Target, a Rad52/22 family double-strand break repair protein (possibly one domain of it): MAERKAKTDVPEKDNQEEKQEEKEVQQTLSDKIVNIRTLRANEIECRIGTINEKGCTLLLYKDARVDMRLLDEVFGPMNWKRDHEVVNGNLFCTISIYDEKKKEWVSKQDVGTESNTEKEKGQASDAFKRAGFNWGIGRELYSAPFIWVKLEPNEIFKSTSGKCSTYTKFSVSEIEYDENREVSKCIIVDNNGVIRYQFPIPKEKKSEKTQQNSSVFSGKQLKEAIDEVKVCKSRAEVNAVWKKYAAMQNNLEFKNEIQTMCKRFPK

Starting nanobody (VHH), numbered sequentially along the chain: EVQLVESGGGLVQAGGSLGLSCSASGLTFSALVMGWYRQAPGKQREFVARIFIDGDTRYADTVKGRFTISRDNAKNTVYLQMNSLKPEDTAVYYCSSMDLPPEEYWGQGTLVTVSS

Here is the predicted structure of the unmutated complex.
Amino acid sequence: MAERKAKTDVPEKDNQEEKQEEKEVQQTLSDKIVNIRTLRANEIECRIGTINEKGCTLLLYKDARVDMRLLDEVFGPMNWKRDHEVVNGNLFCTISIYDEKKKEWVSKQDVGTESNTEKEKGQASDAFKRAGFNWGIGRELYSAPFIWVKLEPNEIFKSTSGKCSTYTKFSVSEIEYDENREVSKCIIVDNNGVIRYQFPIPKEKKSEKTQQNSSVFSGKQLKEAIDEVKVCKSRAEVNAVWKKYAAMQNNLEFKNEIQTMCKRFPK
Amino acid sequence: EVQLVESGGGLVQAGGSLGLSCSASGLTFSALVMGWYRQAPGKQREFVARIFIDGDTRYADTVKGRFTISRDNAKNTVYLQMNSLKPEDTAVYYCSSMDLPPEEYWGQGTLVTVSS
Repeated sequence: MAERKAKTDVPEKDNQEEKQEEKEVQQTLSDKIVNIRTLRANEIECRIGTINEKGCTLLLYKDARVDMRLLDEVFGPMNWKRDHEVVNGNLFCTISIYDEKKKEWVSKQDVGTESNTEKEKGQASDAFKRAGFNWGIGRELYSAPFIWVKLEPNEIFKSTSGKCSTYTKFSVSEIEYDENREVSKCIIVDNNGVIRYQFPIPKEKKSEKTQQNSSVFSGKQLKEAIDEVKVCKSRAEVNAVWKKYAAMQNNLEFKNEIQTMCKRFPK
Repeated sequence: EVQLVESGGGLVQAGGSLGLSCSASGLTFSALVMGWYRQAPGKQREFVARIFIDGDTRYADTVKGRFTISRDNAKNTVYLQMNSLKPEDTAVYYCSSMDLPPEEYWGQGTLVTVSS
């Protein structure tokens, strides 16, 4: 009951415009889950997925306390609530958020799974996080890239059964999202702050692969290559310059100059 | 637990179409976020398409408008319809599932080769 005296006396015309704008905003937010902000780097944790003698995959996730902090931040601690109910032996969590414009509670729920010796706590936390995903909390984590991290031999330990493990710890140093709330940048560091993974993958590190090397050169190097093309006196010289500057073969300016000279010196 | 099996891969000419499917077993399929990834020789595995439990979909920019992901919960199957195929689409295509991050599962992959 935060704002009472203005609504009863507002002209009907103004009320209709406010309702239409409010309805459009609500529909947009519910369609895109735009109300709820994306996760910060320090709210995302890394878990090792698969691990072998060459490296491991990393999986990004969050814990339930991030969900609670986000609900408090976005909606206010008095404008959301959670309820737990056992239905046919399964623990459900309902998250209800107050829609101040419609003056009603909107609810979304999900079921938790049993875990370990703390079954009831684990199941309640799991149900809460699942209900949070139904509200869009942390859905961007499904857009995380496939993360592979090379491990050095001294980071890898084998059990007696031959299973590999590591004590190396990983954290998200930076994360960014595009207009569709999809992960567009992700930097992961180890416990010494050393970068172990970058998304997008830096093109300079693919020096021996055909596609990525064509873009690694300076503007000065490009000018030198183009100047060399321009002084060619035969098709053989043009072909030699093309091969000499293999890194520039996908550059449009270089390609155009080569093609121009090829026309001047037909085979 | 969860077992994902891709099928439908093969050789197709550029401009052609191919439909992939992925059968899931082990868990409640309707509760899984399903997706497709691909890995070309010498490259990292990359995202192709994702379908959420509510039917919402996402696509990589490189396939948007050409590929369609869909699911049939009664058959525990996710599909990838690939149209207007290009040689750059040549890769091993992997089916993926995710219950609640970080709980993920992968199939063994199916090879798609697009000839020029």

The site on the target combines helix residues, including D126, K129, R130, F133, R139 and Y142, with strand residues such as R47, L59, Y61, V111 and F146 and several loops. It is rich in basic and aromatic side chains. In the starting design, the binder's CDR3 lies across the helical and strand surfaces, CDR2 reaches target R139, Y142 and E182, and the framework rests against target F146 and I201. All structures and effects described here come from computed predictions, not measurements, and real binding may differ.

The first step evaluates P101T, and this binder is predicted to bind far more weakly than the parent sequence, here the starting design. Binder P101, in CDR3, sits against the aromatic rings of target F133 and Y142. With threonine, the model finds no reliable placement for the nanobody. Proline offers a compact nonpolar surface and restricts the backbone, and the loss of either property could be responsible.

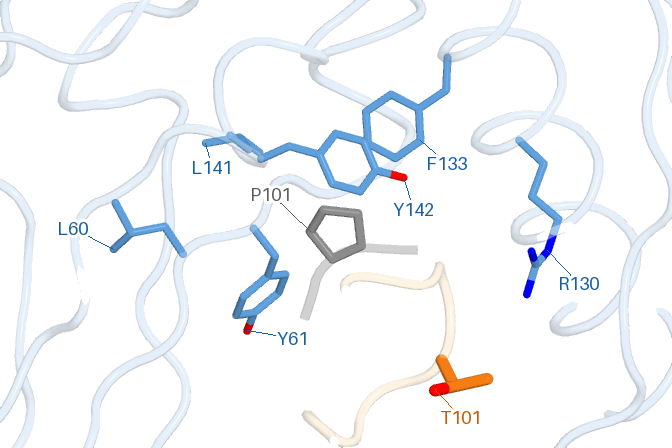
P101T with the variant laid onto the earlier design's pose, showing the old side chain in gray, the new one in orange and target residues, including F133, L141 and Y142, in blue. Dashes in these pictures mark polar contacts in a single prediction; the text counts only contacts that most of the models share.

For P102A, the likely result is much worse binding. The neighbouring CDR3 proline contacts target R47, L59 and Y61 on the strands, whereas the alanine variant has no well-defined binding position. Alanine plausibly gives up the ring's surface and rigidity without supplying any interaction in return.

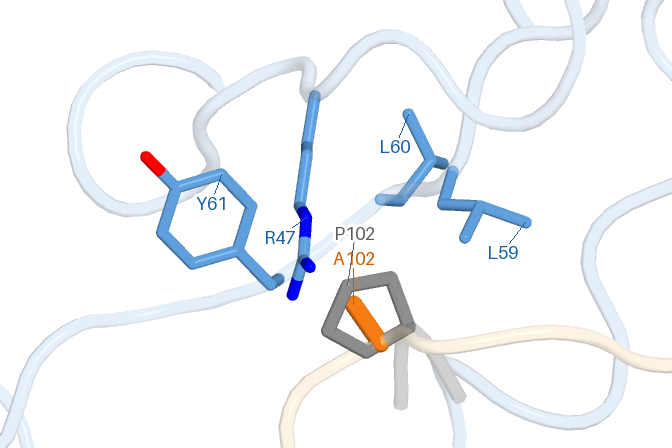
P102A beside target R47, L59, L60 and Y61.

Against the parent sequence, the D99E variant is expected to bind far more weakly. Binder D99, in CDR3, forms a salt bridge with target R130 and a backbone hydrogen bond with target Y142. Glutamate keeps the charge but adds a methylene group, and the complex can no longer be modelled with confidence. This suggests that the reach of the acid matters here.

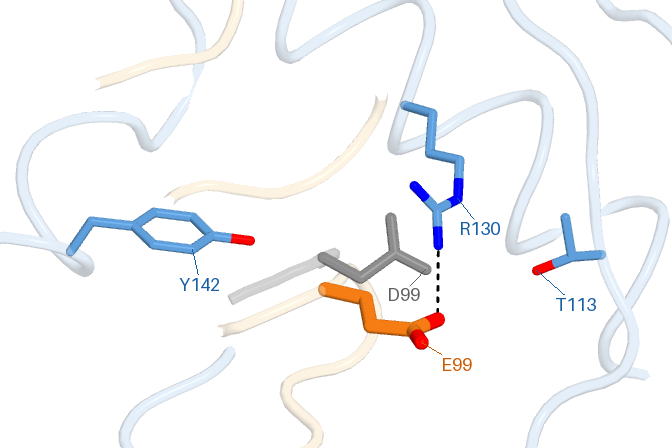
D99E with target T113, R130 and Y142.

In this binder, P102V sharply reduces predicted binding. The proline's contacts with target R47, L59 and Y61 again give way to an uncertain pose. Valine is close to proline in size and is also nonpolar, so hydrophobic bulk alone appears insufficient at this position.

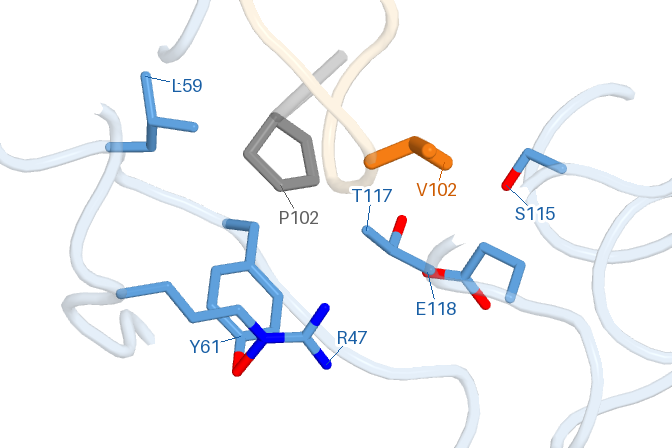
P102V with nearby target residues, including R47, L59 and Y61.

For the E104Q variant, the interface is predicted to bind better. Binder E104, late in CDR3, lies against target L59, and glutamine only grazes that residue, so the contacts do not explain the gain. One possibility is that a neutral amide is easier to accommodate than a carboxylate beside a hydrophobic side chain. E104Q is carried into the parent sequence.

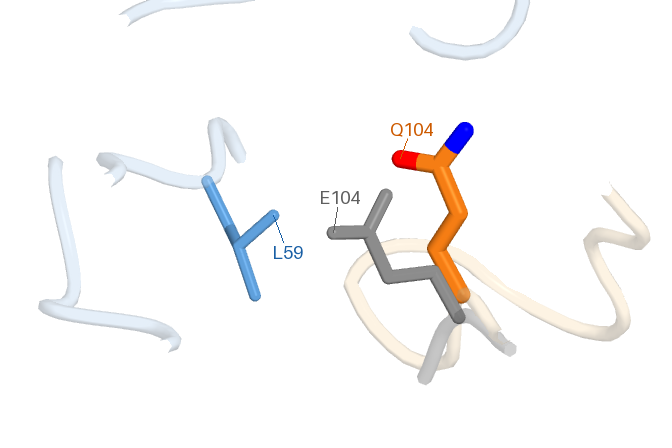
E104Q next to target L59.

The next step evaluates P101I, which gives a binder predicted to bind more weakly than the parent sequence. In this parent, binder P101 contacts target L141 and Y142, but isoleucine lies against the acidic E118 and D126 instead. Binder A31 and L100 gain backbone hydrogen bonds to target R130 and Y142, respectively, while binder D99 comes close to the like charge of target D126. Together with the threonine result, this suggests that proline holds the loop against the hydrophobic patch in a way that these branched residues do not. The proline stays.

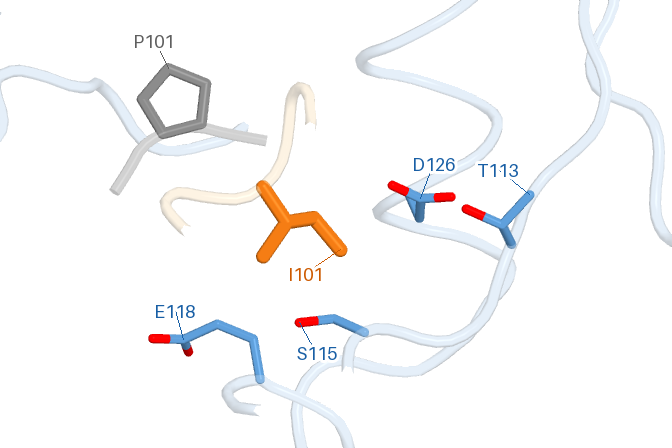
P101I with the old binder laid onto the new pose, near target T113, S115, E118 and D126.

For F29R, much better binding is likely. Binder F29, in CDR1, has no persistent contact with the target. Arginine hydrogen bonds to the backbone of target V111, lies along V111, T113 and R130, and forms a salt bridge with D126. Its long chain and terminal hydrogen bond donors appear to outweigh the nearby positive charge of R130.

The pose also shifts. Binder S30 gains a backbone hydrogen bond to target R130, and binder L32 settles against R130 and F133, while binder F52 leaves target Y142 and binder P101 leaves both L141 and Y142. The benefit may therefore reflect the wider engagement of CDR1 as well as the arginine itself. The parent sequence now carries F29R+E104Q.

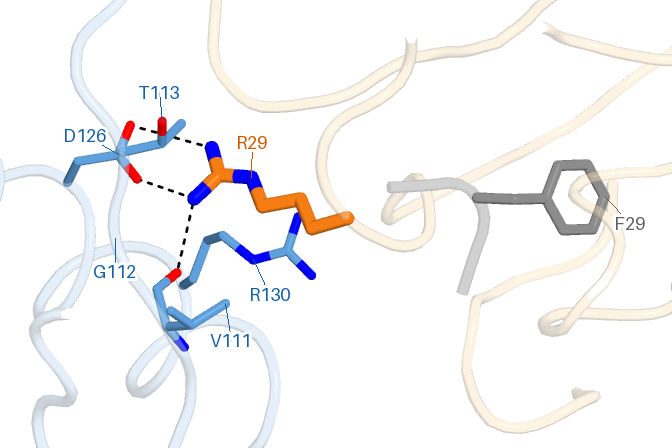
F29R with the old binder laid onto the new pose, showing target V111, G112, T113, D126 and R130.

Compared with this parent sequence, the R29E variant is expected to bind far more weakly. Glutamate makes only marginal contact with target V111, T113 and R130, and both the hydrogen bond and the salt bridge disappear. An acid might seem a natural partner for target R130, but it cannot donate to a backbone carbonyl and would be repelled by D126.

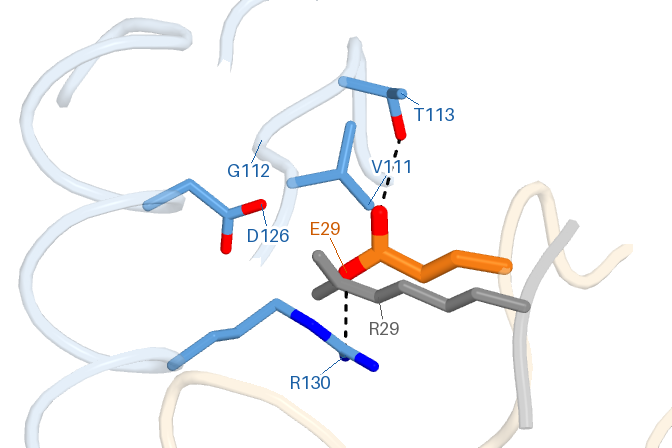
R29E with target V111, G112, T113, D126 and R130.

R29W reduces predicted binding. Tryptophan rests against target N90 and V111 but reproduces neither arginine's bond to the V111 backbone nor its pairing with D126. As with the original phenylalanine, a large aromatic surface seems a poor substitute for a flexible polar side chain here.

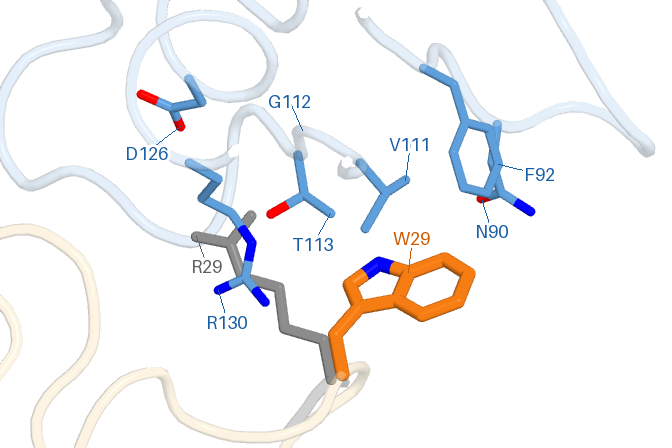
R29W with surrounding target residues, including N90, V111, D126 and R130.

With L100F, the modelled interface binds much worse. Binder L100, in CDR3, fits against target D126, K129 and R130, whereas phenylalanine keeps only K129. Binder P102 also loses its contact with target R47. The larger, flat ring probably fits this helix surface poorly and disturbs the adjoining part of the loop.

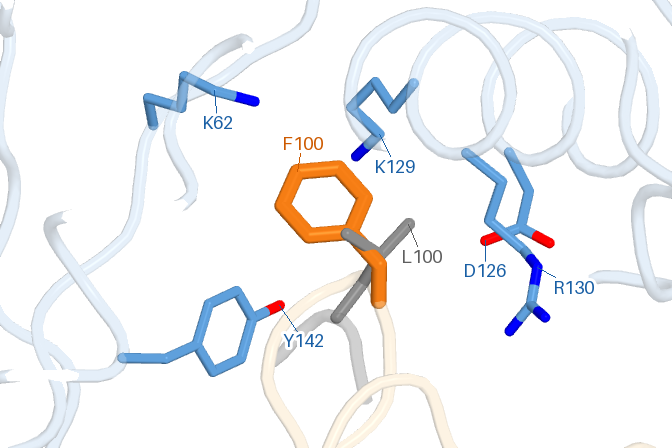
L100F with target K62, D126, K129, R130 and Y142.

Evaluation of D54T gives a binder predicted to bind about as strongly as the parent sequence. Binder D54, in CDR2, forms a salt bridge with target R139, which threonine only brushes. The ion pair seems to contribute little, as is common when water competes for both charges. The change is not kept.

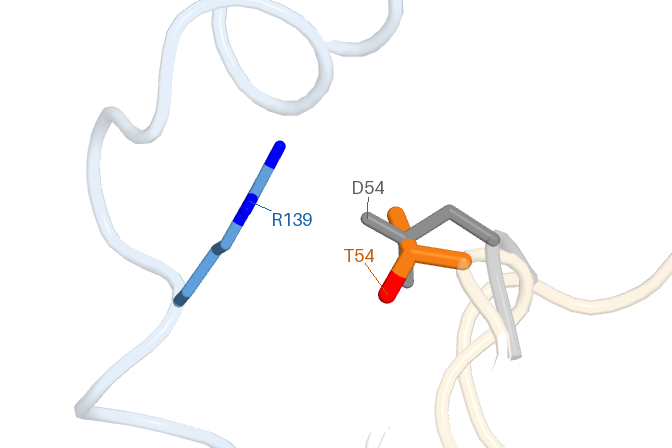
D54T beside target R139.

For S30T, there is likely no real change in binding. Both residues at this CDR1 position make a backbone hydrogen bond with target R130, which presumably depends little on the added methyl group. Elsewhere, binder I53 gains contact with target F133, while binder R45 and Q104 lose theirs with target F146 and L59. Serine is retained.

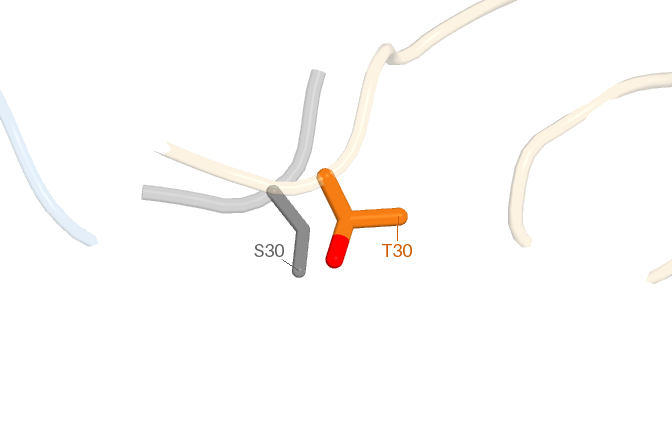
S30T, with no target residue close enough to be drawn.

Relative to the parent sequence, the R29G variant is predicted to bind far more weakly. Removing the side chain eliminates the interactions with target V111, T113, D126 and R130, and glycine makes no lasting contact of its own. This argues that the gain from F29R depends on what arginine supplies, beyond simply removing phenylalanine.

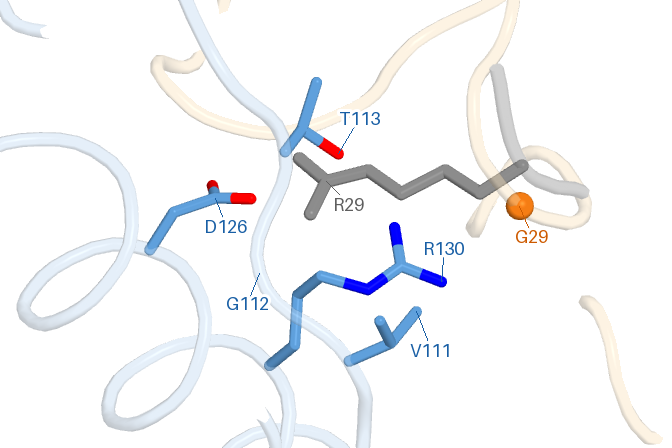
R29G with target V111, G112, T113, D126 and R130.

L32Y leaves predicted binding essentially unaltered. Binder L32, in CDR1, contacts target R130 and F133. Tyrosine keeps F133, adds Y142 and hydrogen bonds to D110 and N134, while binder Q44 and F52 gain contacts with target I201 and Y142. However, binder R29 trades its salt bridge with target D126 for one with D110, and loses the V111 hydrogen bond and the T113 contact. The gains and losses appear to cancel, and the parent sequence keeps leucine.

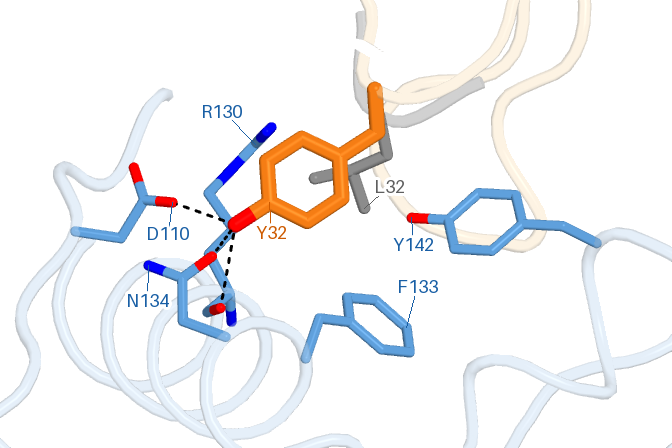
L32Y with target D110, R130, F133, N134 and Y142.

For the T28L variant, the interface is expected to bind much as before. Binder T28, in CDR1, only skims target T113, and leucine makes fuller contact with it. Binder Q44 also meets target I201. These additions are probably too peripheral to matter, and the change is not carried forward.

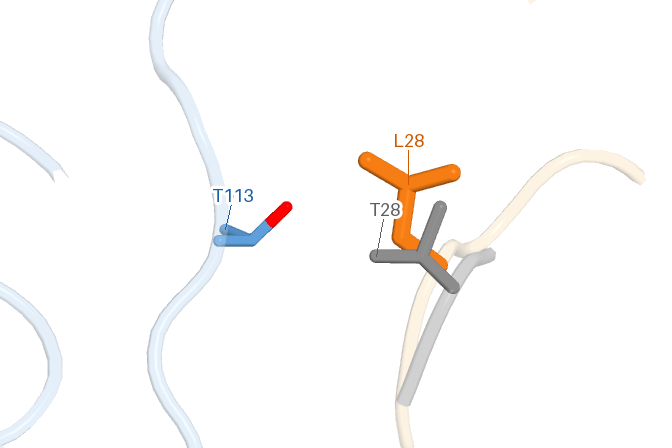
T28L next to target T113.

Evaluation of P102E gives a binder predicted to bind more strongly than the parent sequence. In this parent, binder P102 contacts only target R47. Glutamate keeps that contact, adds Y61 and forms salt bridges with K121 and K129. Binder R29, L32 and P101 gain contacts with target G112, Y142 and L141, respectively, while binder L100 loses R130. A long acidic side chain can pair with the lysines, which may repay the loss of proline in a way that alanine and valine cannot. Those two were tested in the starting design, however, so the shifted pose may also contribute. P102E is kept.

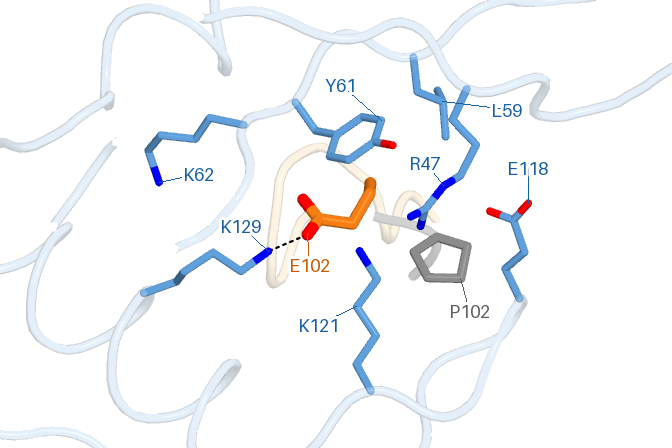
P102E with surrounding target residues, including R47, Y61, K121 and K129.

The best design overall is F29R+P102E+E104Q, which has a confidently modelled interface and is predicted to bind far better than the starting design. Its sequence is: EVQLVESGGGLVQAGGSLGLSCSASGLTRSALVMGWYRQAPGKQREFVARIFIDGDTRYADTVKGRFTISRDNAKNTVYLQMNSLKPEDTAVYYCSSMDLPEEQYWGQGTLVTVSS

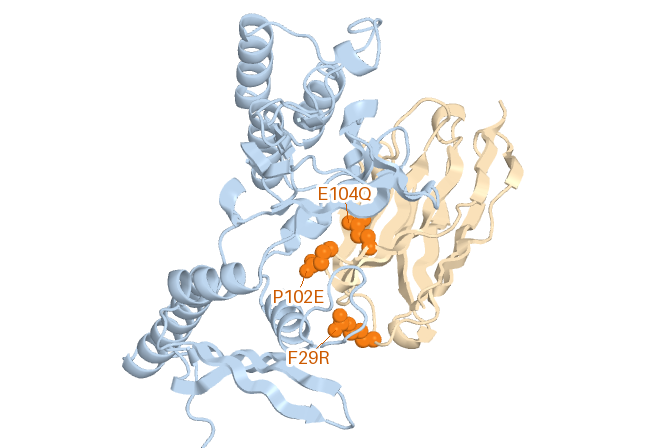
The whole final complex, with the target in pale blue, the binder in pale orange and the side chains that differ from the start as orange spheres.

The predictions favor a binder that engages this site with both CDR1 and CDR3. Position 29 is best served by arginine, which bonds to the backbone of target V111 and lies along G112, T113 and R130. Its salt bridge with D126 is absent from the final model and so may not be essential. In CDR3, the preferred residues are a short acid at 99 for target R130, leucine at 100 against D126 and K129, proline at 101 against Y61, L141 and Y142, glutamate at 102 for K121 and K129, and neutral glutamine at 104 beside L59. Binder L32, V33, F52 and M98 cover the aromatic patch of target F133 and Y142, and framework Y37, R45 and W106 cover F146, although of these only L32 is varied.

The predictions disfavor acidic, aromatic or absent side chains at binder position 29, a longer acid at 99, phenylalanine at 100, threonine or isoleucine at 101, and small nonpolar replacements for proline at 102. Positions 28, 30, 32 and 54 tolerate the changes tried without benefiting from them. Added contacts alone do not ensure better predicted binding, and charged side chains appear to help only where their length and position suit a partner on the target.